# Fitting a nanobody to the ribosomal silencing factor RsfS

The surface of RsfS mixes oily aromatic rings and leucines with acidic and basic side chains. A binder has to cover nonpolar surface closely while leaving no charged or polar group buried without a partner. Here the target is RsfS from Spirochaetota, possibly a single domain of it, and the binder is a 112-residue nanobody.

Target sequence: MKRAALALAEEISSHKGENTVLIDLTGKSSWTDYFLISTVNSLGHLKGMVRNVKERLAELGVELLQRHKRIGEDGWELIDCGFLVIHLMTKEMRDFYDLERLWFEGDVIFRE

Starting nanobody: EVQLVESGGGLVQAGGSLRLSCVASGITRRVLFQAWYRQPPGNERDWVATILLHLENYADSVKGRFTVSRDNAKNTLYLQMNSLEPEDTATYYCWDRLNKIWGQGTLVTVSS

A model of the two together, with the target as the first chain:
Amino acid sequence: MKRAALALAEEISSHKGENTVLIDLTGKSSWTDYFLISTVNSLGHLKGMVRNVKERLAELGVELLQRHKRIGEDGWELIDCGFLVIHLMTKEMRDFYDLERLWFEGDVIFRE
Amino acid sequence: EVQLVESGGGLVQAGGSLRLSCVASGITRRVLFQAWYRQPPGNERDWVATILLHLENYADSVKGRFTVSRDNAKNTLYLQMNSLEPEDTATYYCWDRLNKIWGQGTLVTVSS
């Protein structure tokens, strides 16, 4: 589980996701074990990143709990793998929702 | 099919309180990220509050007056609204990010 979460963080960072942070919530949350957040620079970047992430998850044998029919046109896509929750957000959306408070709820195990 | 139904709206005097409820039904996937929005008459929807896991975020205009919470056993999202002001008059909607669905809204009218 942890290795797969780290692989996704590296995948996102290698595809120019900015401020990529992976938080280990193991034992501290009933909803998920890992929370991954990254910033994309455009809707086109978001769409490409969603595709890359889904392909990487398939390579790792990780199943999605729900498939979305449309990629978020508001600059934010949430990908739920159960043990791992991924937020891909434009800077505007990330600043607006202020998700960085999650840093204090668990252990940051990846940051670029 | 997932549906969100808001209730608890009504007419209240300035300085008063209301508690809104949003009950989710037909959920076949877990609920991770929910929010309250409001649409004042003749205006666009504005964000009010977000709950992610147990983390709460609020728009500046409602901080200290509104509290968002969630009862997972009842699959219900709440908005406690205190010290209401006439500018809080709006139709209030709940929203689920993962399922990308909106409720039908509940009207709150705050009179002076």

Every structure, and every gain, loss or tie in binding, is a computational estimate rather than a measurement.

Residues are numbered sequentially along each chain, without an antibody numbering scheme. Mutations are always in the binder, mostly in its recognition loops CDR1, CDR2 and CDR3. Each variant is compared with the parent, the best design so far. The first parent has no dependable modelled position on the target, so its contacts cannot be assigned.

## The three recognition loops

Problem: Arg29Ile+Leu55Met removes a charge from CDR1 and puts a more flexible nonpolar chain in CDR2. Neither old residue has a known partner. Is this variant predicted to enhance binding?

Solution: No, predicted binding is about the same, and the parent stays. The variant's placement is also uncertain, so there are no contacts to interpret.

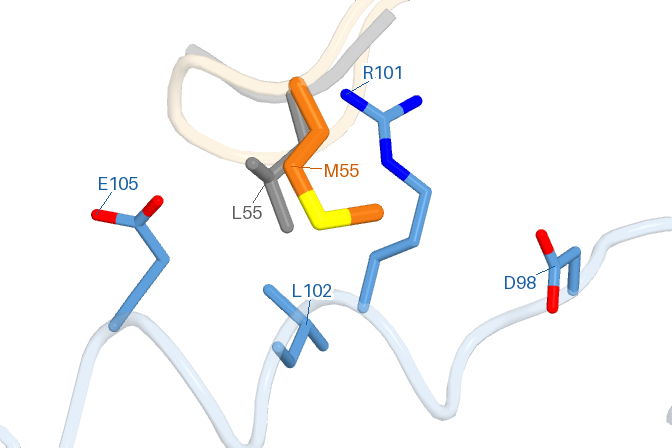
Leu55Met near target Asp98, Arg101, Leu102 and Glu105, with the old side chain gray, the new one orange and the target's residues blue. Only one of the repeated predictions is pictured each time, with dashes for its possible hydrogen bonds; the text counts only contacts that most of the models share.

Problem: His54Glu+Asn99Thr adds an acid to CDR2 and a branched hydroxyl side chain to CDR3, at positions without assigned contacts. Does it improve predicted binding, or is it a liability?

Solution: It is a predicted liability and is dropped. The docking remains unresolved, and neither mutation can be singled out.

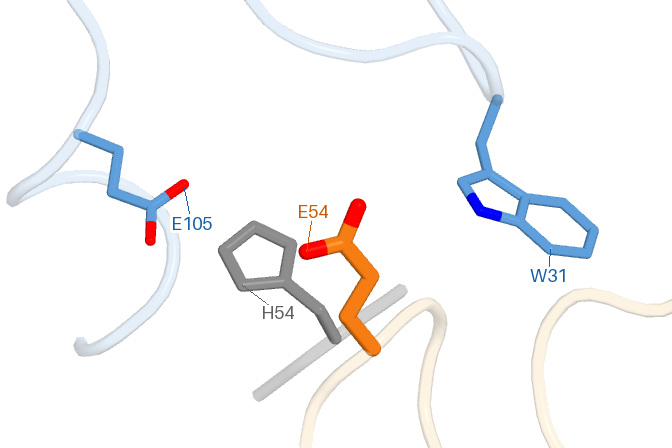
His54Glu with target Trp31 and Glu105.

Problem: Phe33Arg replaces a CDR1 ring, whose partners are unknown, with a long cation. True or false: the model makes this a weaker binder.

Solution: True, it is predicted to be weaker, and Phe33 stays. Arginine is costly to bury, but no reliable structure shows whether that happens here.

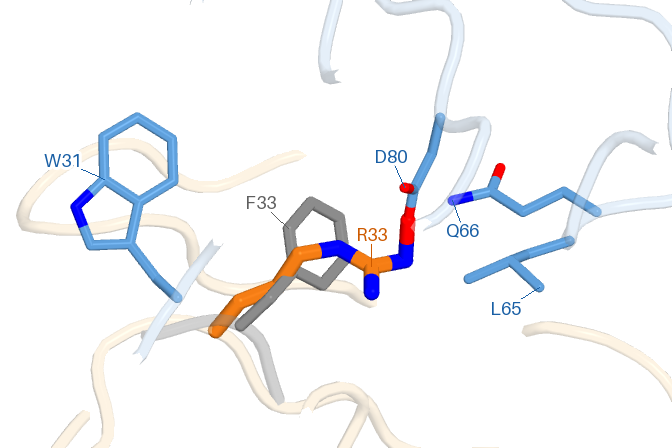
Phe33Arg with target Trp31, Leu65, Gln66 and Asp80, the old binder overlaid on the new pose.

Problem: Arg30Lys keeps a positive charge in CDR1, where the arginine has no established partner. Classify its effect on predicted affinity: enhancing, neutral or detrimental?

Solution: Detrimental in the model, so Arg30 remains. Lysine offers fewer hydrogen-bonding directions than arginine, which may matter, though no trustworthy contacts support that explanation.

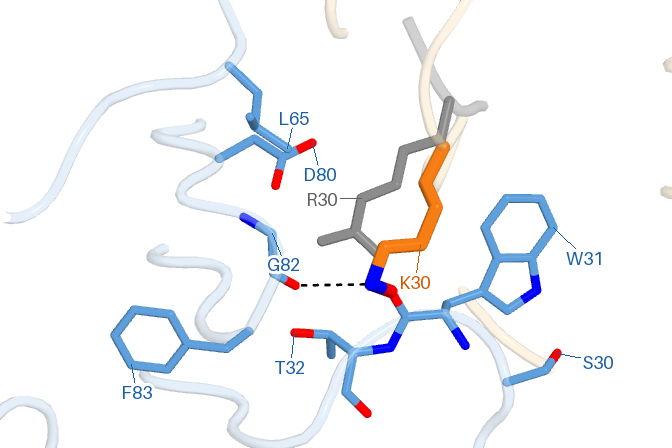
Arg30Lys with target Trp31, Thr32, Asp80 and Gly82.

Problem: Leu52Val shortens a nonpolar CDR2 side chain with no assigned contacts. Is the variant expected to retain less affinity than the parent?

Solution: No, it is predicted to retain about the same, and it is not adopted. Its position on the target is still undefined.

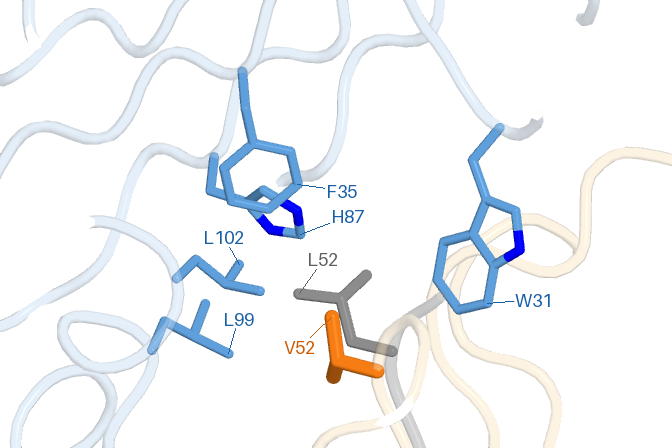
Leu52Val with target Trp31, Phe35, His87, Leu99 and Leu102.

Problem: Leu52Trp+Arg97Tyr puts large rings in CDR2 and CDR3, replacing residues without known partners. What is it likely to do to binding?

Solution: It likely diminishes binding, according to the model, and is discarded. No credible docking emerges to separate the added bulk from the lost charge.

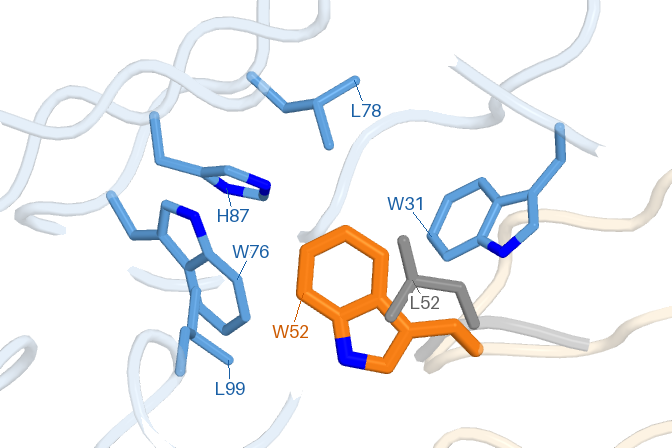
Leu52Trp with target Trp31, Trp76, Leu78 and His87, the old binder overlaid on the new pose.

## Binder positions 55 and 57 in CDR2

Problem: Asn57Ala trims an amide, which has no assigned contacts, to a methyl group. Does the variant enhance predicted binding?

Solution: No, it reduces predicted binding, and the parent stands. Alanine has little reach and no side-chain hydrogen bonds, but the structure is too uncertain to establish a cause.

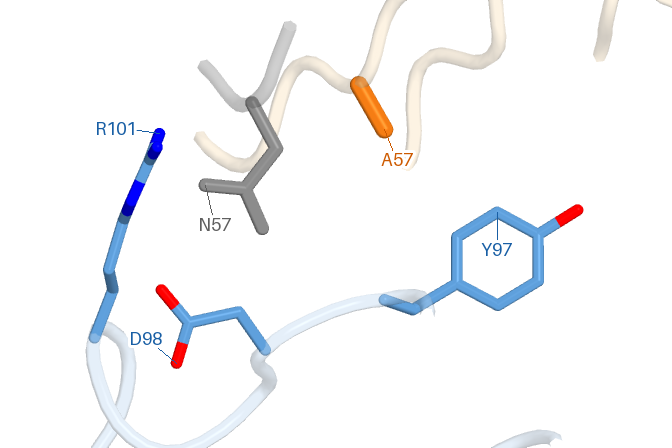
Asn57Ala with target Tyr97, Asp98 and Arg101.

Problem: Leu55Trp+Asn57Gln enlarges two CDR2 residues, neither with an established partner. Is it a predicted improvement or a liability?

Solution: It is a predicted liability and is set aside. The nanobody again lacks a settled position, leaving the two effects unexplained.

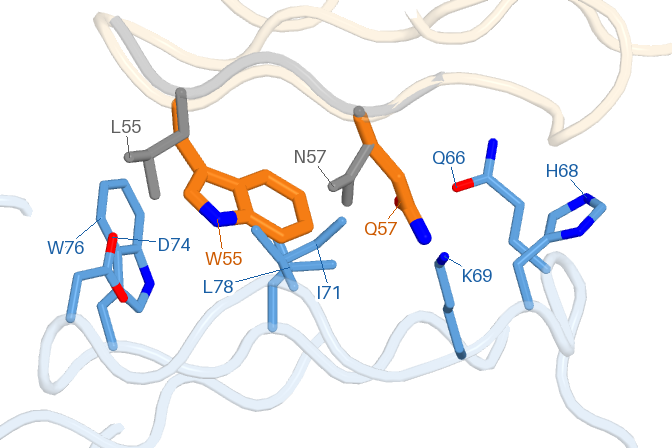
Leu55Trp+Asn57Gln with target Gln66, His68, Lys69, Asp74, Trp76 and Leu78, the old binder overlaid on the new pose.

Problem: Asn57Lys replaces the same amide, still without known partners, with a long, positively charged chain. True or false: predicted binding becomes weaker.

Solution: False, it is predicted to become stronger. The variant becomes the parent and now has a well-defined position on the target. Lys57 lies against target Phe96 and Tyr97 and hydrogen-bonds to the Phe96 backbone.

Lysine probably suits this helix because its hydrocarbon stem can cover the rings while its amine reaches a backbone oxygen. Alanine can do neither, and asparagine and glutamine are shorter and uncharged. The predicted gain comes despite the like charge of target Arg101 nearby.

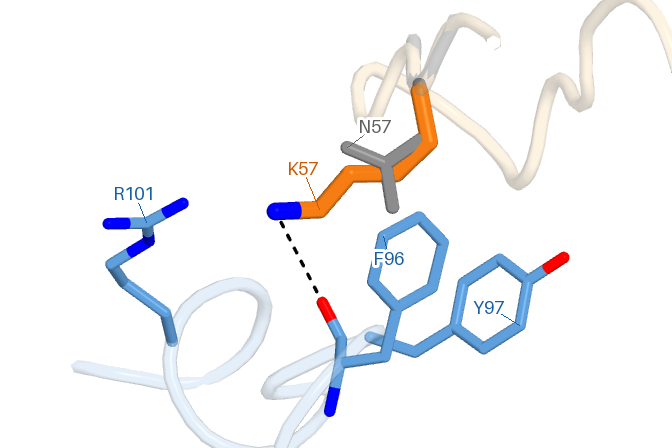
Asn57Lys with target Phe96, Tyr97 and Arg101, the old binder overlaid on the new pose.

## CDR3 and the target's strands

Problem: In Leu52Val+Leu98Ile, the outgoing Leu52 touches target Trp76 and Tyr97, while Leu98 touches target Leu78 and Asp80. Is the effect on computed affinity enhancing, neutral or detrimental?

Solution: Enhancing in the model, and both mutations are carried forward. Val52 now meets target Leu102. Ile98 keeps both of leucine's partners and adds target Trp31. Binder Lys100 gives up contact with target Lys69 and gains a hydrogen bond to the target's Leu78 backbone.

The reshaped side chains may let the loops sit more snugly. Leu52Val alone was neutral, but in a parent of uncertain placement, so the credit cannot go securely to Ile98.

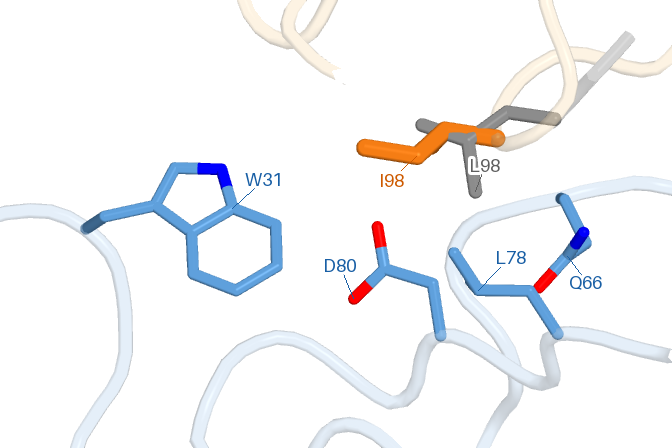
Leu98Ile with target Trp31, Gln66, Leu78 and Asp80.

Problem: Leu32Ile+Lys100His alters CDR1 and CDR3. Leu32 rests against target Trp31. Lys100 forms a salt bridge with target Glu77 and a hydrogen bond to the target's Leu78 backbone. Is the variant predicted to retain less affinity than the parent?

Solution: Yes, it retains less in the model and is rejected. Ile32 still touches target Trp31, but His100 loses both polar interactions and simply leans on target Arg70. Histidine, shorter and mostly uncharged, is the likelier cause, although the mutations were not tested separately.

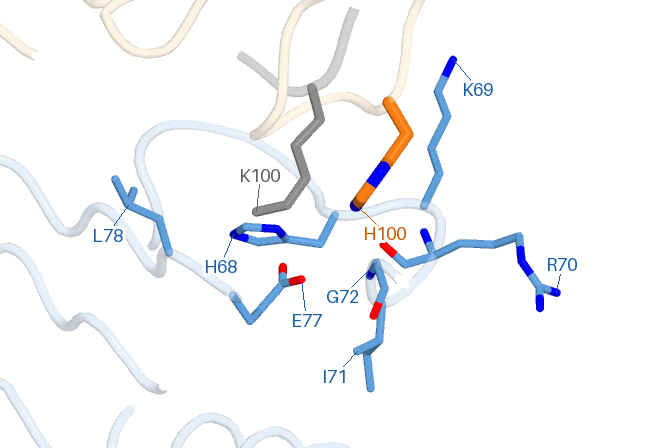
Lys100His with target Lys69, Arg70, Glu77 and Leu78.

Problem: Arg97Gln+Ile98Ala changes adjacent CDR3 residues. Arg97 makes a salt bridge with target Asp74, hydrogen-bonds to the target's Trp76 backbone, and lies along target Trp76 and Leu78. Ile98 contacts target Trp31, Leu78 and Asp80. What is the pair likely to do to binding?

Solution: It is predicted to diminish binding sharply, and the parent is kept. Gln97 hydrogen-bonds to target Asp74 and the Trp76 backbone and still touches Trp76, but the salt bridge is gone. Ala98 only grazes target His68 and Leu78.

The nanobody shifts. Its Arg30 gains a hydrogen bond to the target's Gly82 backbone and its Leu53 reaches target Trp31, while Lys100 loses its backbone bond to target Leu78. Lost nonpolar coverage at position 98 is a plausible cause, but the lost charge could contribute.

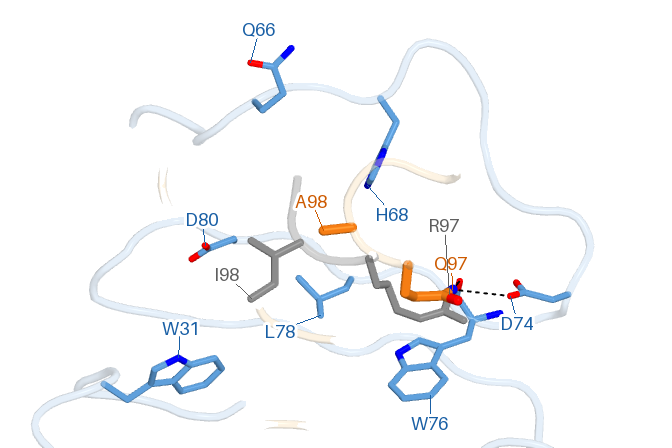
Arg97Gln+Ile98Ala with target Trp31, His68, Asp74, Trp76, Leu78 and Asp80.

## CDR2 and the target's aromatic surface

Problem: In Leu55Ile+Tyr58Ser, the outgoing Leu55 sits against target Leu102, and Tyr58 just brushes target Phe96. Does the variant enhance predicted binding?

Solution: No, predicted binding falls greatly, and the variant is dropped. The model can no longer place the nanobody reliably. Branching nearer the backbone at position 55, or losing the ring at 58, might unsettle CDR2, but the parent's modest contacts do not explain so large a loss.

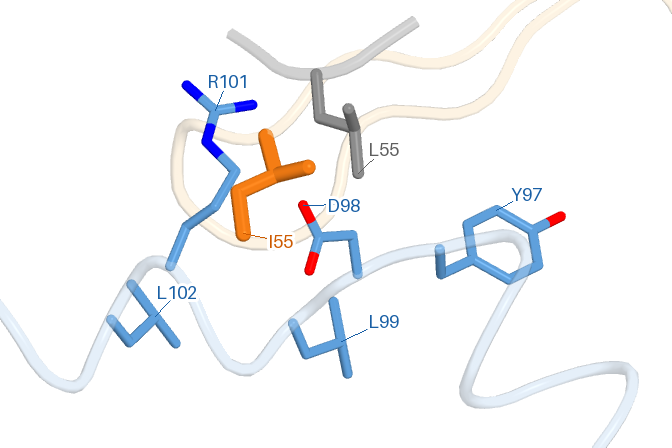
Leu55Ile with target Tyr97, Leu99, Arg101 and Leu102.

Problem: Leu53Tyr+Arg97Gln changes CDR2 and CDR3. Leu53 touches target Trp103. Arg97 has its salt bridge to target Asp74, its hydrogen bond to the Trp76 backbone, and its contacts with Trp76 and Leu78. Does the pair improve predicted binding, or is it a liability?

Solution: It improves predicted binding and becomes the parent. Tyr53 nestles among target Trp31, Phe35, His87, Leu102 and Trp103, and hydrogen-bonds to His87. Gln97 hydrogen-bonds to target Asp74 and the Trp76 backbone.

The nanobody shifts, bringing its Leu32 onto target Leu78 and Asp80 and letting its Arg30 bond to the target's Gly82 backbone. Binder Arg30 and Phe33 stop resting on target Trp31, and Phe33 also leaves target His87.

Tyrosine plausibly drives the gain by filling an aromatic pocket and satisfying its histidine, though it was never tested alone. Gln97 is evidently tolerated here, which casts more suspicion on Ala98 in the earlier pairing.

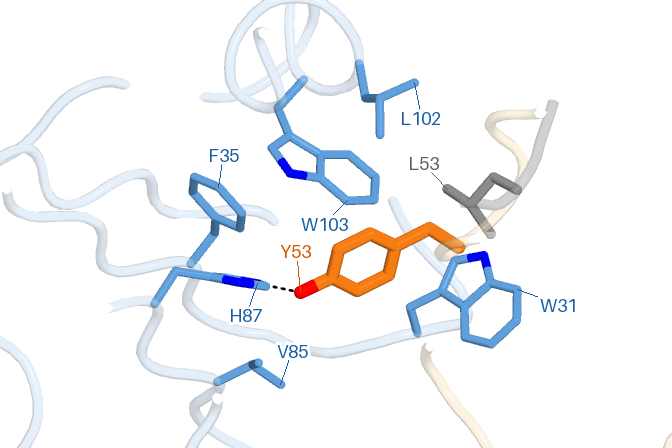
Leu53Tyr with target Trp31, Phe35, His87, Leu102 and Trp103.

## Where CDR1 and CDR3 meet the target

Problem: In Glu56Leu+Asn99Thr, the outgoing Glu56 has no lasting target contact. Asn99 hydrogen-bonds to target Gln66 and, through its own backbone, to target Arg70. True or false: this makes a weaker binder in the model.

Solution: False, it is predicted to be stronger, and both mutations are kept. Leu56 also has no lasting contact, and Thr99 rests against target Gln66 without asparagine's hydrogen bonds. In CDR1, the backbones of Gly26 and Thr28 now bond to target Gln66, and Thr28 bonds to the target's Leu65 backbone. Binder Arg30 loses its salt bridge to target Asp80 and its bond to the Trp31 backbone, and binder Leu32 leaves target Leu78.

These trades do not clearly explain the gain. Asn99Thr also appeared in an earlier unfavorable pair, so neither mutation earns individual credit.

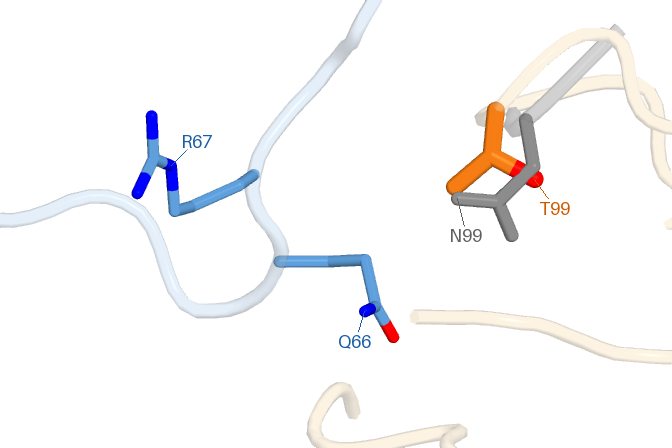
Asn99Thr with target Gln66 and Arg67.

Problem: Phe33Gly removes a CDR1 ring that lies against target Trp76 and Leu78. Is the predicted effect on affinity enhancing, neutral or detrimental?

Solution: Enhancing in the model, and the variant is adopted. Gly33 makes no persistent target contact. However, binder Arg30 recovers its salt bridge to target Asp80 and its bond to the Trp31 backbone, and binder Leu32 returns to target Leu78. The bonds from binder Gly26 and Thr28 to target Gln66 and Leu65 disappear.

Less bulk or greater backbone freedom probably lets CDR1 settle differently. That fits the poor result with bulky Arg33, although it came from a different parent. A residue that touches the target may still hold its neighbors out of place.

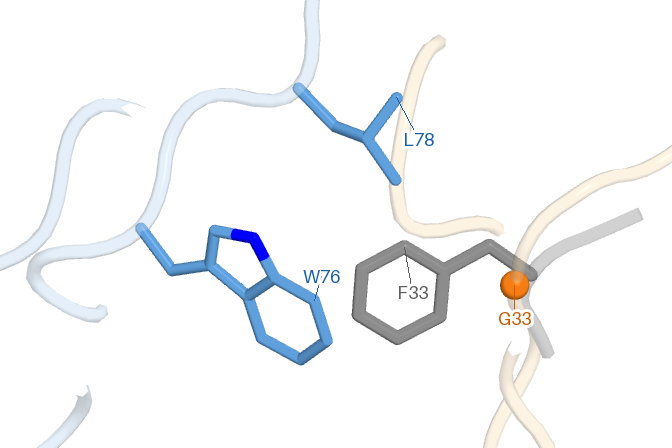
Phe33Gly with target Trp76 and Leu78.

## The whole interface

The best design overall carries Phe33Gly+Leu52Val+Leu53Tyr+Glu56Leu+Asn57Lys+Arg97Gln+Leu98Ile+Asn99Thr. It is predicted to bind far better than the starting nanobody, with a confidently modelled interface.

Final nanobody: EVQLVESGGGLVQAGGSLRLSCVASGITRRVLGQAWYRQPPGNERDWVATIVYHLLKYADSVKGRFTVSRDNAKNTLYLQMNSLEPEDTATYYCWDQITKIWGQGTLVTVSS

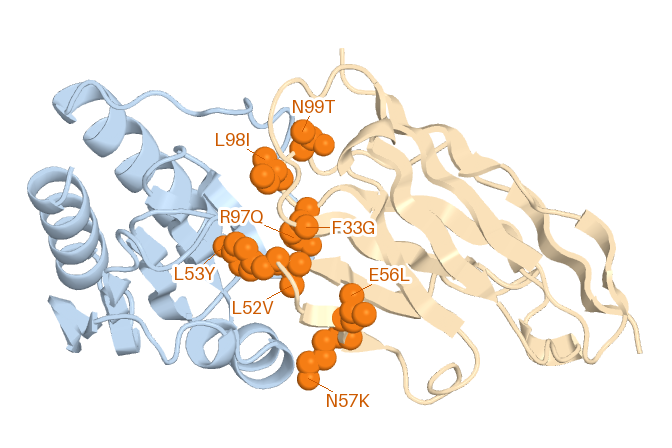
The whole final complex, with the target pale blue, the binder pale orange and side chains that differ from the start shown as orange spheres.

In CDR2, the predictions favor a hydrogen-bonding aromatic at position 53, filling the pocket around target Trp31, His87 and Trp103. They favor a long cation at 57, reaching across target Phe96 and Tyr97. Compact Val52 ends up against target Trp76, and Leu55 covers target Tyr97 and Leu102. Binder His54 and framework residues Trp47 and Thr50 add contacts along the helical side.

In CDR3, the predictions favor a hydrogen-bond donor at 97 for target Asp74 and the Trp76 backbone, a substantial nonpolar residue at 98 over target Leu78, and lysine at 100, which finally pairs with target Asp74 and Glu77. In CDR1, they favor arginine at 30 for target Asp80 and nearby backbone groups, leucine at 32 against target Trp31, Leu78 and Val85, and glycine at 33.

The single mutations argue against Lys30, Arg33 and Ala57, though only in the poorly placed starting design. Paired mutations suggest avoiding His100, Ala98 and especially large disturbances to the Leu55 and Tyr58 pair. Overall, the predictions favor close coverage of the target's rings and leucines, polar groups that reach its acids and backbone, and enough room for the loops to settle.